Researcher: The target is the HTH marR-type domain-containing protein from Sphingomonas, and the binder is a 93-residue minibinder.
Target sequence: MKMEIEPTGELWNSVSRGSNLNIHAQTLAYARKKYALRRRRSVILSEVADLFHDPAWDILLDLFIAAETNAQISVTSACIASGVPSTTALRTLATMEKRGILKGQSDRDDARRRFVSLSDTMREKMRTLLIPR
Starting binder: SREEKRRVARELRTVIRELIRKAGLPEDMARELSRVAERGVEAIPDLTDEQLLEFIASVQVVAAEVEAGNPFEAAKNLRVASRGAEIAGAENQ

A model of the two together, with the target as the first chain:
């Protein structure tokens, strides 16, 4: 396709930004497909669904999608995402935070409620991992 | 129609509240799951018919998991379905 060249800087900027946004949109769409596959697996393979355990991956994928959609995820919500009892989930989150994989912050309006997110480094690693092939 | 989807949303809200109660989750988890599920229910009028049917099917799986005594798996799957609906509804706008 021929570009109608440089009639305006707006067209050039739009093409450049569209290329970057397309890759981010493709990565998020791929992440959402992986997320949906987990749901469908539980429905279709219900006989063995309870034998699949990967709490760290479940947390990472969920927090990646949250980061890309600008959603805040509470510690309690991340525990639910892991699918394991809360004490085990909290230990996993604490380990990930200590290793710099996650970062925590307090809720300004309720000190008993904390939020968690991927560190900037881990967010970029997840983006690299989830680039569609 | 949108009005039919709002009626389904009201009925699903009732079903979901009972499922969360029956699961017997720790209080903080039940409260958080209820908040997440409400956002999913609120998205229902913006879902396509196919997306709504998928959400309903997911709630039926959650019901089976609660009945089988698997409350943490049920909670995860309800959360996944609810966030999926919220995201899909926002994308459809």
């Amino acid at each position: 396709m021929k570009m109608e060249i440089e009639p305006t800087g707006e067209l050039w900027n739009s093409v450049s930004r569209g290329s970057n946004l397309n890759i981010h949109a493709q990565t998020l769409a791929y992440a959402r497909k992986k997320y949906a596959l987990r749901r469908r697996r539980s429905v279709i393979l219900s006989e063995v669904a309870d034998l699949f355990h990967d709490p760290a991956w479940d947390i990472l994928l969920d927090l990646f999608i949250a980061a890309e959609t600008n959603a805040q995820i509470s510690v309690t919500s991340a525990c639910i995402a892991s699918g394991v009892p809360s004490t085990t989930a909290l230990r996993t989150l604490a380990t990930m935070e200590k290793r710099g994989i996650l970062k925590g912050q307090s809720d300004r309006d309720d000190a008993r409620r904390r939020f968690v997110s991927l560190s900037d480094t881990m967010r970029e690693k997840m983006r690299t991992l989830l680039i569609p092939r | 129609s949108r009005e039919e989807k709002r009626r389904v949303a009201r009925e699903l809200r009732t079903v979901i509240r009972e499922l969360i109660r029956k699961a017997g989750l720790p209080e903080d988890m039940a409260r958080e799951l209820s908040r997440v599920a409400e956002r999913g229910v609120e998205a229902i009028p913006d879902l396509t018919d196919e997306q709504l049917l998928e959400f309903i099917a997911s709630v039926q799986v959650v019901a089976a998991e609660v009945e089988a005594g698997n409350p943490f798996e049920a909670a995860k799957n309800l959360r996944v379905a609810s966030r999926g609906a919220e995201i899909a509804g926002a994308e459809n706008q």
Every structure here, and every stated effect on binding, comes from a prediction model, not from a laboratory test. The starting binder is the first reference. The first candidate carries the edits F72R and E91F, both on helix 4. How does it compare?

Modeller: Predicted affinity is essentially unchanged, so the reference stays. The binder's F72 sits against the target's V84 and P85, and R72 still covers both, perhaps because arginine's long chain can replace some of the ring's contact. E91 forms a salt bridge with the target's R32; F91 gives that up but rests on the target's A29 and R32.

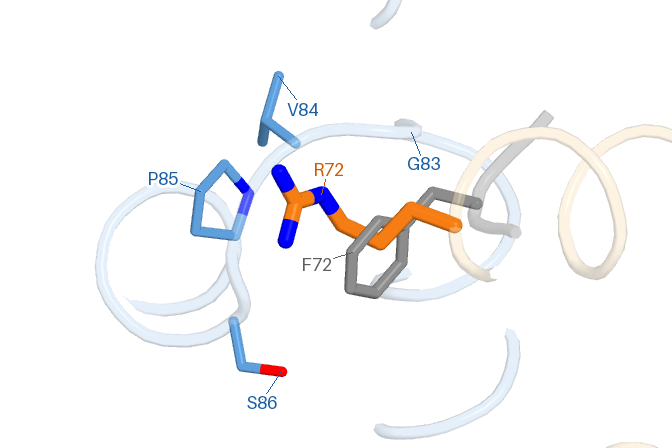
Close-up of F72R near the target's G83, V84, P85 and S86, with the old side chain gray, the new one orange and the target's residues blue. In every panel, a dashed line is a polar contact in that particular model; the text follows the consensus of the predictions, so the two can differ.

Researcher: The next candidate pairs R79H with E91R, again on helix 4. What happens?

Modeller: Predicted binding is much weaker, and the reference stays. R79 forms a salt bridge with the target's D62 and hydrogen bonds to S77, including its backbone, while lying against I80 and A81. H79 keeps only the contact with I80 and A81. R91 finds no steady partner where E91 had paired with the target's R32. The likely reason is lost charge pairing, since histidine is shorter than arginine and mostly neutral, but the two edits can't be separated.

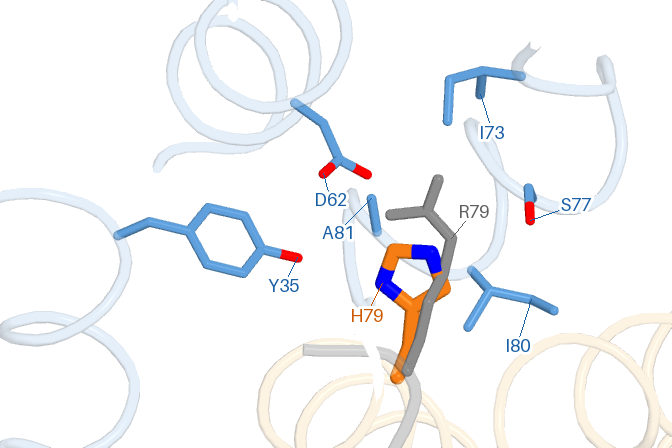
Close-up of R79H, with the target's Y35, D62, I73, S77, I80 and A81.

Researcher: Now E32R on helix 2 with R83G on helix 4. Where does that leave the candidate?

Modeller: It is a far poorer predicted binder than the reference, which stays. The model finds no dependable placement for it, so only the old contacts can be read. E32 hydrogen-bonds to the target's S74, forms a salt bridge with R113 and lies against T76, S77 and I80. R83 forms a salt bridge with D62. Arginine at 32 would probably repel R113, and glycine at 83 has no side chain to reach D62. Either loss could matter.

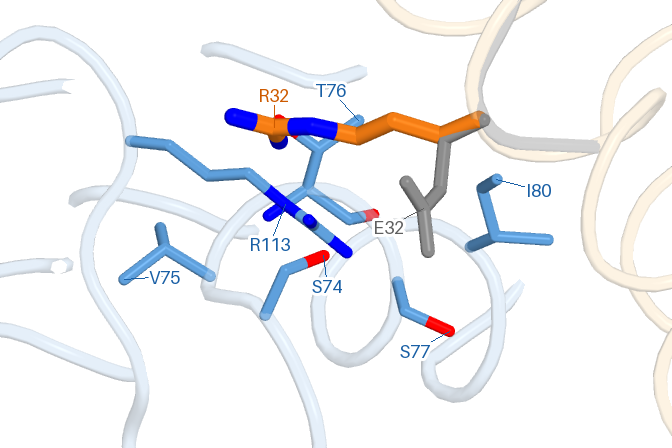
Close-up of E32R, laid onto the earlier design's pose, with the target's S74, V75, T76, S77, I80 and R113.

Researcher: The next candidate has V80R and G84D, one helical turn apart on helix 4. What does the model say?

Modeller: Predicted affinity rises, and both edits carry forward into a new reference. V80 touches the target's Y35 and R39; R80 stays on Y35, reaches I65 and forms a salt bridge with D62. G84 has no steady contact, whereas D84 pairs with R32. R83 loses its own salt bridge with D62 in the process. The gain plausibly comes from added charge pairing, with the share of each edit unknown.

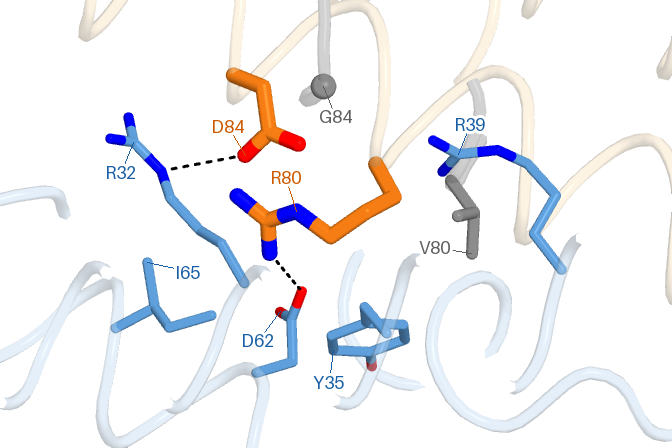
Close-up of V80R and G84D, with the target's R32, Y35, R39, D62 and I65.

Researcher: On that new reference, consider N70H, in a loop, and N77D, on helix 4. Any effect?

Modeller: Predicted binding is about level, so the reference is kept. N70 has no steady contact, and H70 rests against the target's D50. Residue 77 lies against the target's R39 both before and after. No salt bridge appears between D77 and R39, which may be why the added negative charge brings no visible benefit.

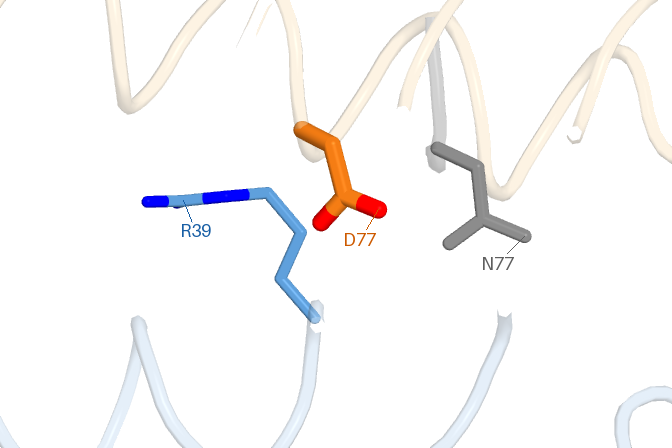
Close-up of N77D, with the target's R39.

Researcher: Back to helix 2, with E32W and L33R side by side. How does this candidate fare?

Modeller: Predicted affinity falls sharply, and the reference stays. Again the model can't place the binder reliably. In the reference, E32 hydrogen-bonds to the target's S74 and S77 and covers T76, S77 and I80, while L33 makes light contact with I80. Tryptophan can't offer the same negative charge to those serines, and arginine is a poor match for greasy I80. Those are inferences, and the blame can't be divided.

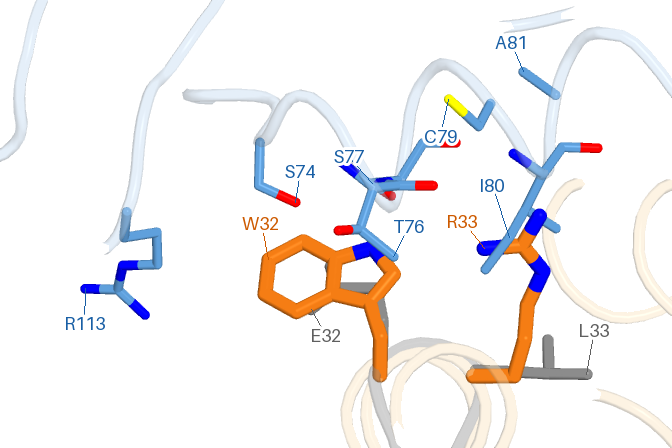
Close-up of E32W and L33R, laid onto the earlier design's pose, with the target's S74, T76, S77, C79, I80, A81 and R113.

Researcher: Next come M29D on helix 2 and R80K on helix 4. What is the result?

Modeller: This is a far poorer predicted binder, with no trustworthy pose, and the reference holds. M29 lies over the target's C79, I80 and S86. R80 touches Y35 and I65 and pairs with D62. Aspartate is small and charged, so it probably suits the mostly nonpolar surface under M29 badly. R80K keeps the positive charge, but its part in the result isn't isolated.

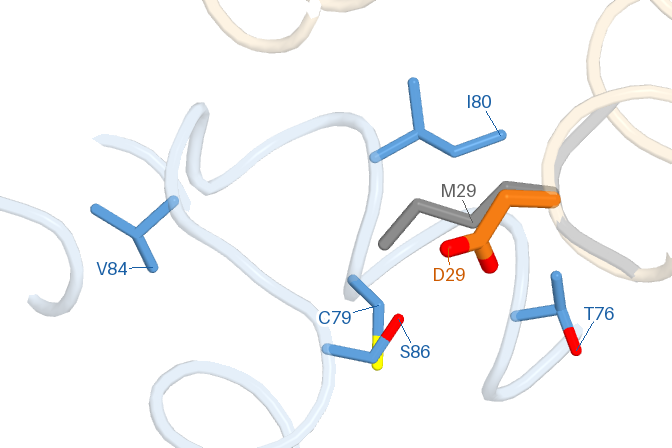
Close-up of M29D, laid onto the earlier design's pose, with the target's T76, C79, I80, V84 and S86.

Researcher: What about E32K together with R83G?

Modeller: Predicted binding is far weaker, and the reference stays. Once more there is no settled pose. E32 hydrogen-bonds to the target's S74 and S77 and lies on T76, S77 and I80; lysine reverses its charge, which may cost those contacts. In this reference R83 only grazes T69 and A71, so glycine gives up little that can be seen. Still, the pair was changed together.

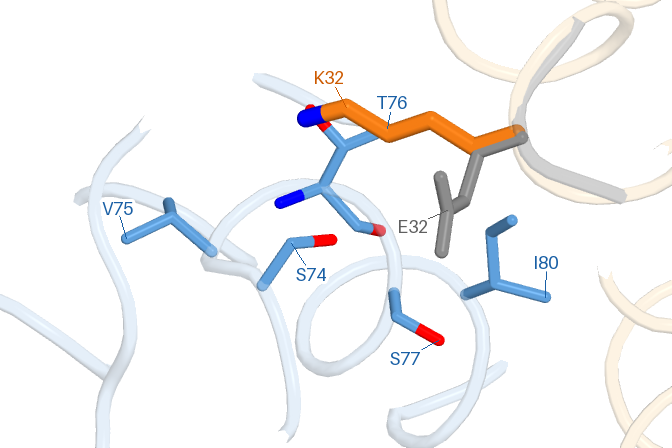
Close-up of E32K, laid onto the earlier design's pose, with the target's S74, V75, T76, S77 and I80.

Researcher: The next candidate replaces two helix 4 residues that face the target's R32: D84I and I87S. Which way does it go?

Modeller: It is a better predicted binder, and both edits carry forward into a new reference. D84 had paired with the target's R32; I84 turns to Y35, A36 and R39. I87 had rested on R32 and T69, and S87 hydrogen-bonds to R32 instead. Nearby, R80 leaves D62 and I65 for R38 and R39, and R83 regains its salt bridge with D62. One reading is that a nonpolar side chain suits the surface at 84 while a polar one suits R32, though the edits aren't separated.

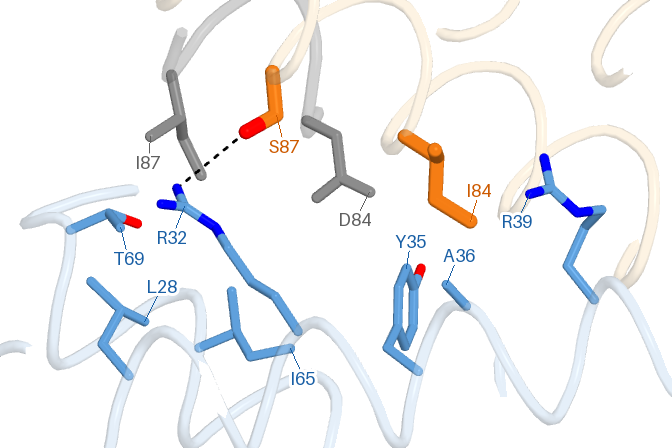
Close-up of D84I and I87S, with the target's L28, R32, Y35, A36, R39, I65 and T69.

Researcher: From this reference, take F72Y and I84D. Does either change help?

Modeller: Together they make predicted binding weaker, and the reference stays. Y72 keeps the target's V84 and P85 and adds G83. D84 trades the contacts with Y35, A36 and R39 for a salt bridge with R32, and R83 loses D62 again. The lost nonpolar contact at 84 is the likelier cause, because the ring at 72 stays in place, but that remains an inference.

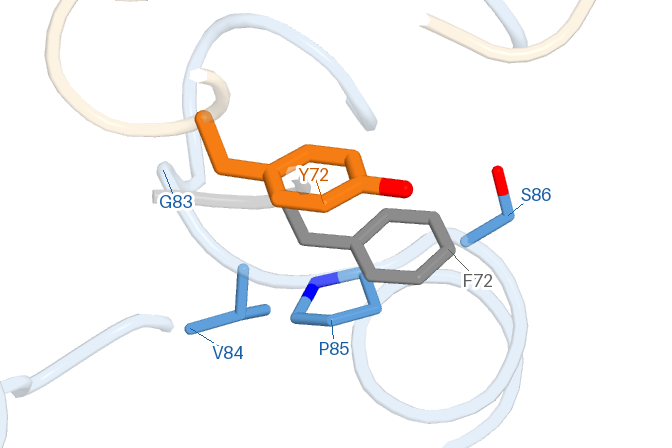
Close-up of F72Y, with the target's G83, V84, P85 and S86.

Researcher: Two conservative swaps now: L33M on helix 2 and A57I on helix 3. What changes?

Modeller: Predicted affinity falls, though not drastically, and the reference is retained. M33 still sits on the target's I80, as L33 does. A57 only grazes V43, and the larger I57 rests on it properly. On paper the contacts look no poorer, so they don't explain the drop.

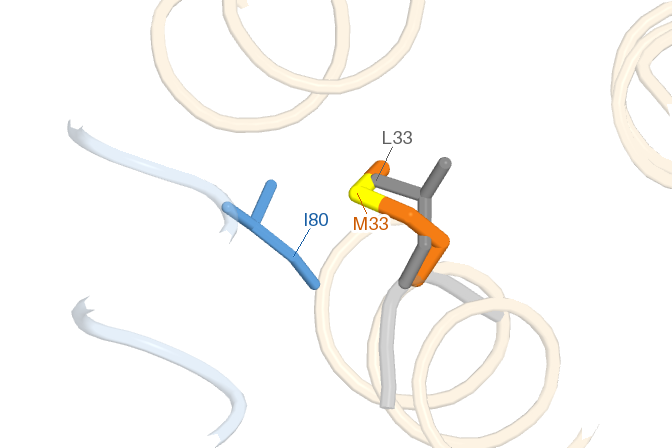
Close-up of L33M, with the target's I80.

Researcher: Then F72K and K76N, neighbors on helix 4. How does that candidate compare?

Modeller: It is a much poorer predicted binder, so the reference stands. K72 keeps the target's P85 but loses V84. K76 forms a salt bridge with D58 and lies against A81 and G83; N76 instead hydrogen-bonds to the backbone of I80 and A81. Asparagine carries no charge to pair with D58, which probably hurts, but F72K may contribute as well.

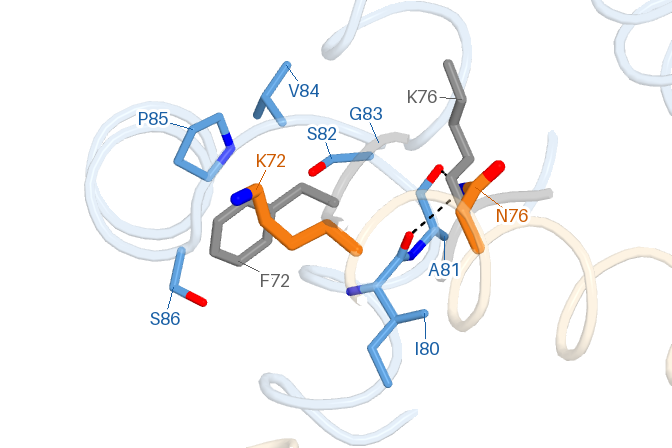
Close-up of K76N and F72K, with the target's I80, A81, S82, G83, V84, P85 and S86.

Researcher: L33K and R80K put lysine at two positions. What is predicted?

Modeller: Predicted binding is far weaker, with no reliable pose, and the reference stays. L33 rests on the target's I80, where a charged lysine is probably unwelcome. R80 touches Y35, R38 and R39 and forms a salt bridge with D58. Lysine could keep that charge, so the contacts alone don't show whether R80K does harm.

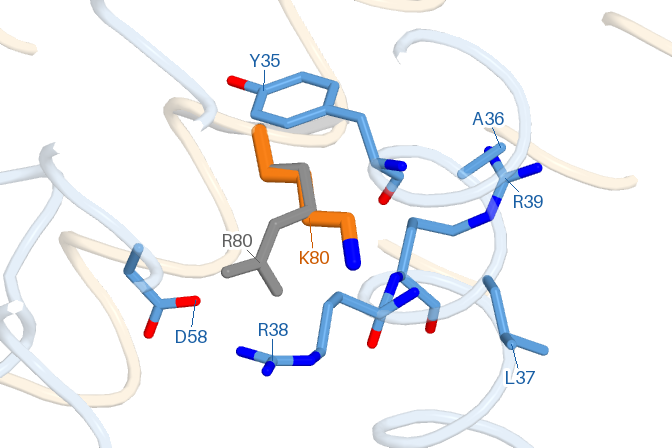
Close-up of R80K, laid onto the earlier design's pose, with the target's Y35, A36, L37, R38, R39 and D58.

Researcher: Two acids next: S58D on helix 3 and I84E on helix 4. What do they do?

Modeller: Predicted affinity drops steeply, and the reference stays. D58 gains a salt bridge with the target's R39, which S58 had only brushed. I84 loses Y35, A36 and R39, and E84 makes just a glancing contact with R32. The new salt bridge evidently doesn't make up for what is lost, perhaps because a charged side chain fits poorly where isoleucine sat.

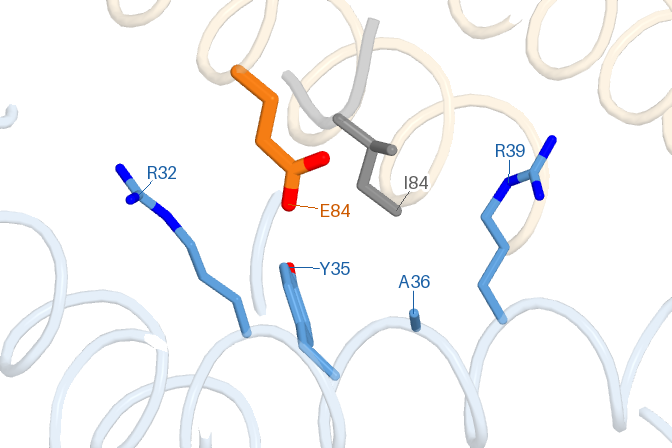
Close-up of I84E, with the target's R32, Y35, A36 and R39.

Researcher: Now E54R on helix 3 and E73R on helix 4, both reversing a charge. The outcome?

Modeller: A far poorer predicted binder, without a dependable pose; the reference is kept. E54 lies against the target's R39 and forms a salt bridge with it, so arginine there would likely be repelled. E73 makes only slight contact with A49 and G83, which says little about its share.

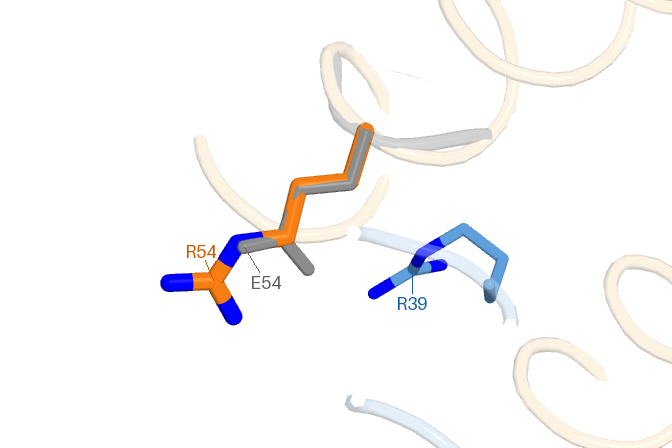
Close-up of E54R, laid onto the earlier design's pose, with the target's R39.

Researcher: And E54K with R79K?

Modeller: Predicted binding is again much weaker, the pose is again unsettled, and the reference stays. E54K sets a positive charge facing the target's R39, a probable clash of like charges. R79 pairs with D62, hydrogen-bonds to S77 and its backbone, and covers S77, I80 and A81. Lysine keeps the charge but may not reproduce all of that. The edits can't be told apart.

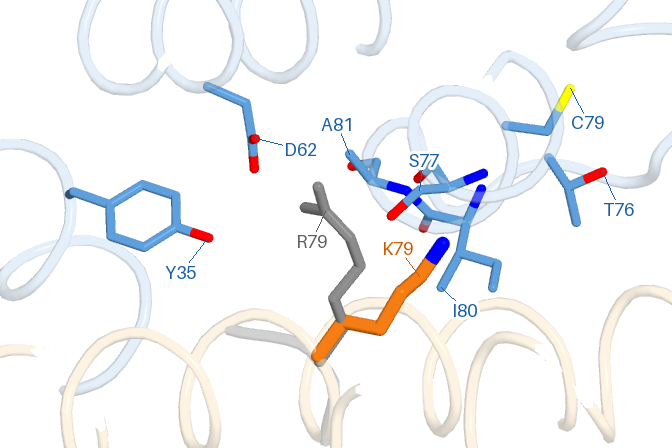
Close-up of R79K, laid onto the earlier design's pose, with the target's Y35, D62, T76, S77, C79, I80 and A81.

Researcher: What do S87Q and E91W do, near the end of helix 4?

Modeller: They make a far poorer predicted binder, and the reference stays. Q87 keeps the hydrogen bond to the target's R32. E91 had only skimmed R32, and W91 has no steady contact. The whole pose shifts, and L33 loses I80, R80 loses R38 and I84 loses Y35. Larger side chains may be hard to fit here, but the contacts don't say which edit moves the binder.

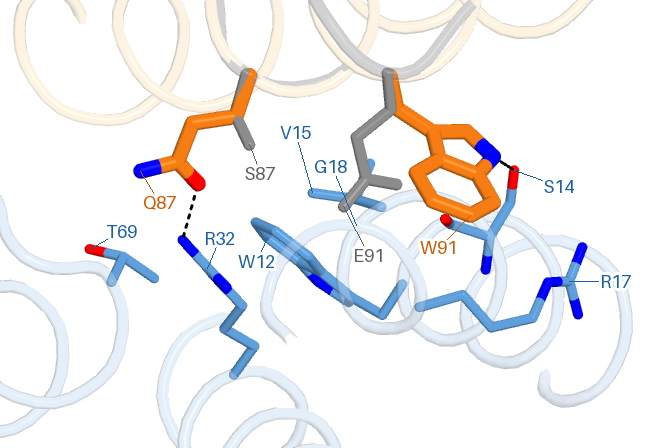
Close-up of S87Q and E91W, the old binder laid onto the new pose, with the target's W12, S14, V15, R17, G18, R32 and T69.

Researcher: Which design is the overall best, then?

Modeller: The one with D84I and I87S, which was never displaced. Against the starting binder it carries V80R, G84I and I87S, and its predicted affinity is far higher.
Final binder: SREEKRRVARELRTVIRELIRKAGLPEDMARELSRVAERGVEAIPDLTDEQLLEFIASVQVVAAEVEAGNPFEAAKNLRRASRIAESAGAENQ

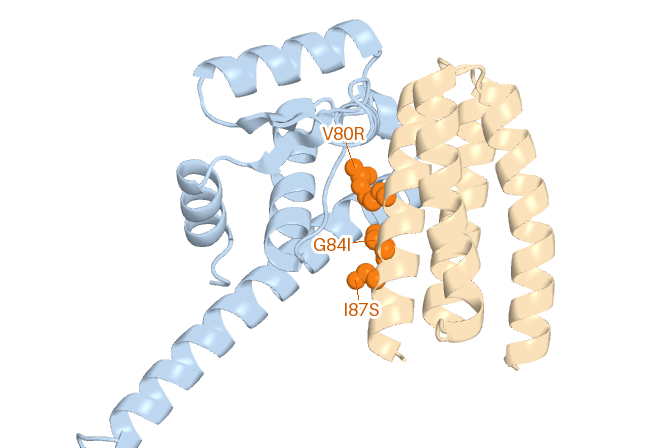
The whole final complex, target pale blue and binder pale orange, with the side chains that differ from the start as orange spheres.

Researcher: What does this target want from a binder?

Modeller: The predictions favor charge pairing around a nonpolar center. On helix 4, they favor arginine at 79 for the target's D62 and S77, and lysine at 76 for D58. Arginine at 80 belongs to the best design, but lysine there was tried only beside other edits. Position 84 favors isoleucine against Y35, A36 and R39: aspartate and glutamate both did worse there, each with a partner edit. Serine at 87 suits R32 in the best design.

On helix 2, the predictions favor methionine at 29 and leucine at 33 over the surface around I80, and glutamate at 32 beside S74 and S77. On helix 3, they favor glutamate at 54 to pair with R39. Position 72 is less clear, since arginine was tolerated in the starting design, while tyrosine and lysine came with losses that their partners may explain.

What to avoid, on these predictions, is positive charge at 54 or 32, and charge at 29 or 33. Nearly all of this rests on paired edits, so single changes at 33, 72, 80 and 87 would teach the most.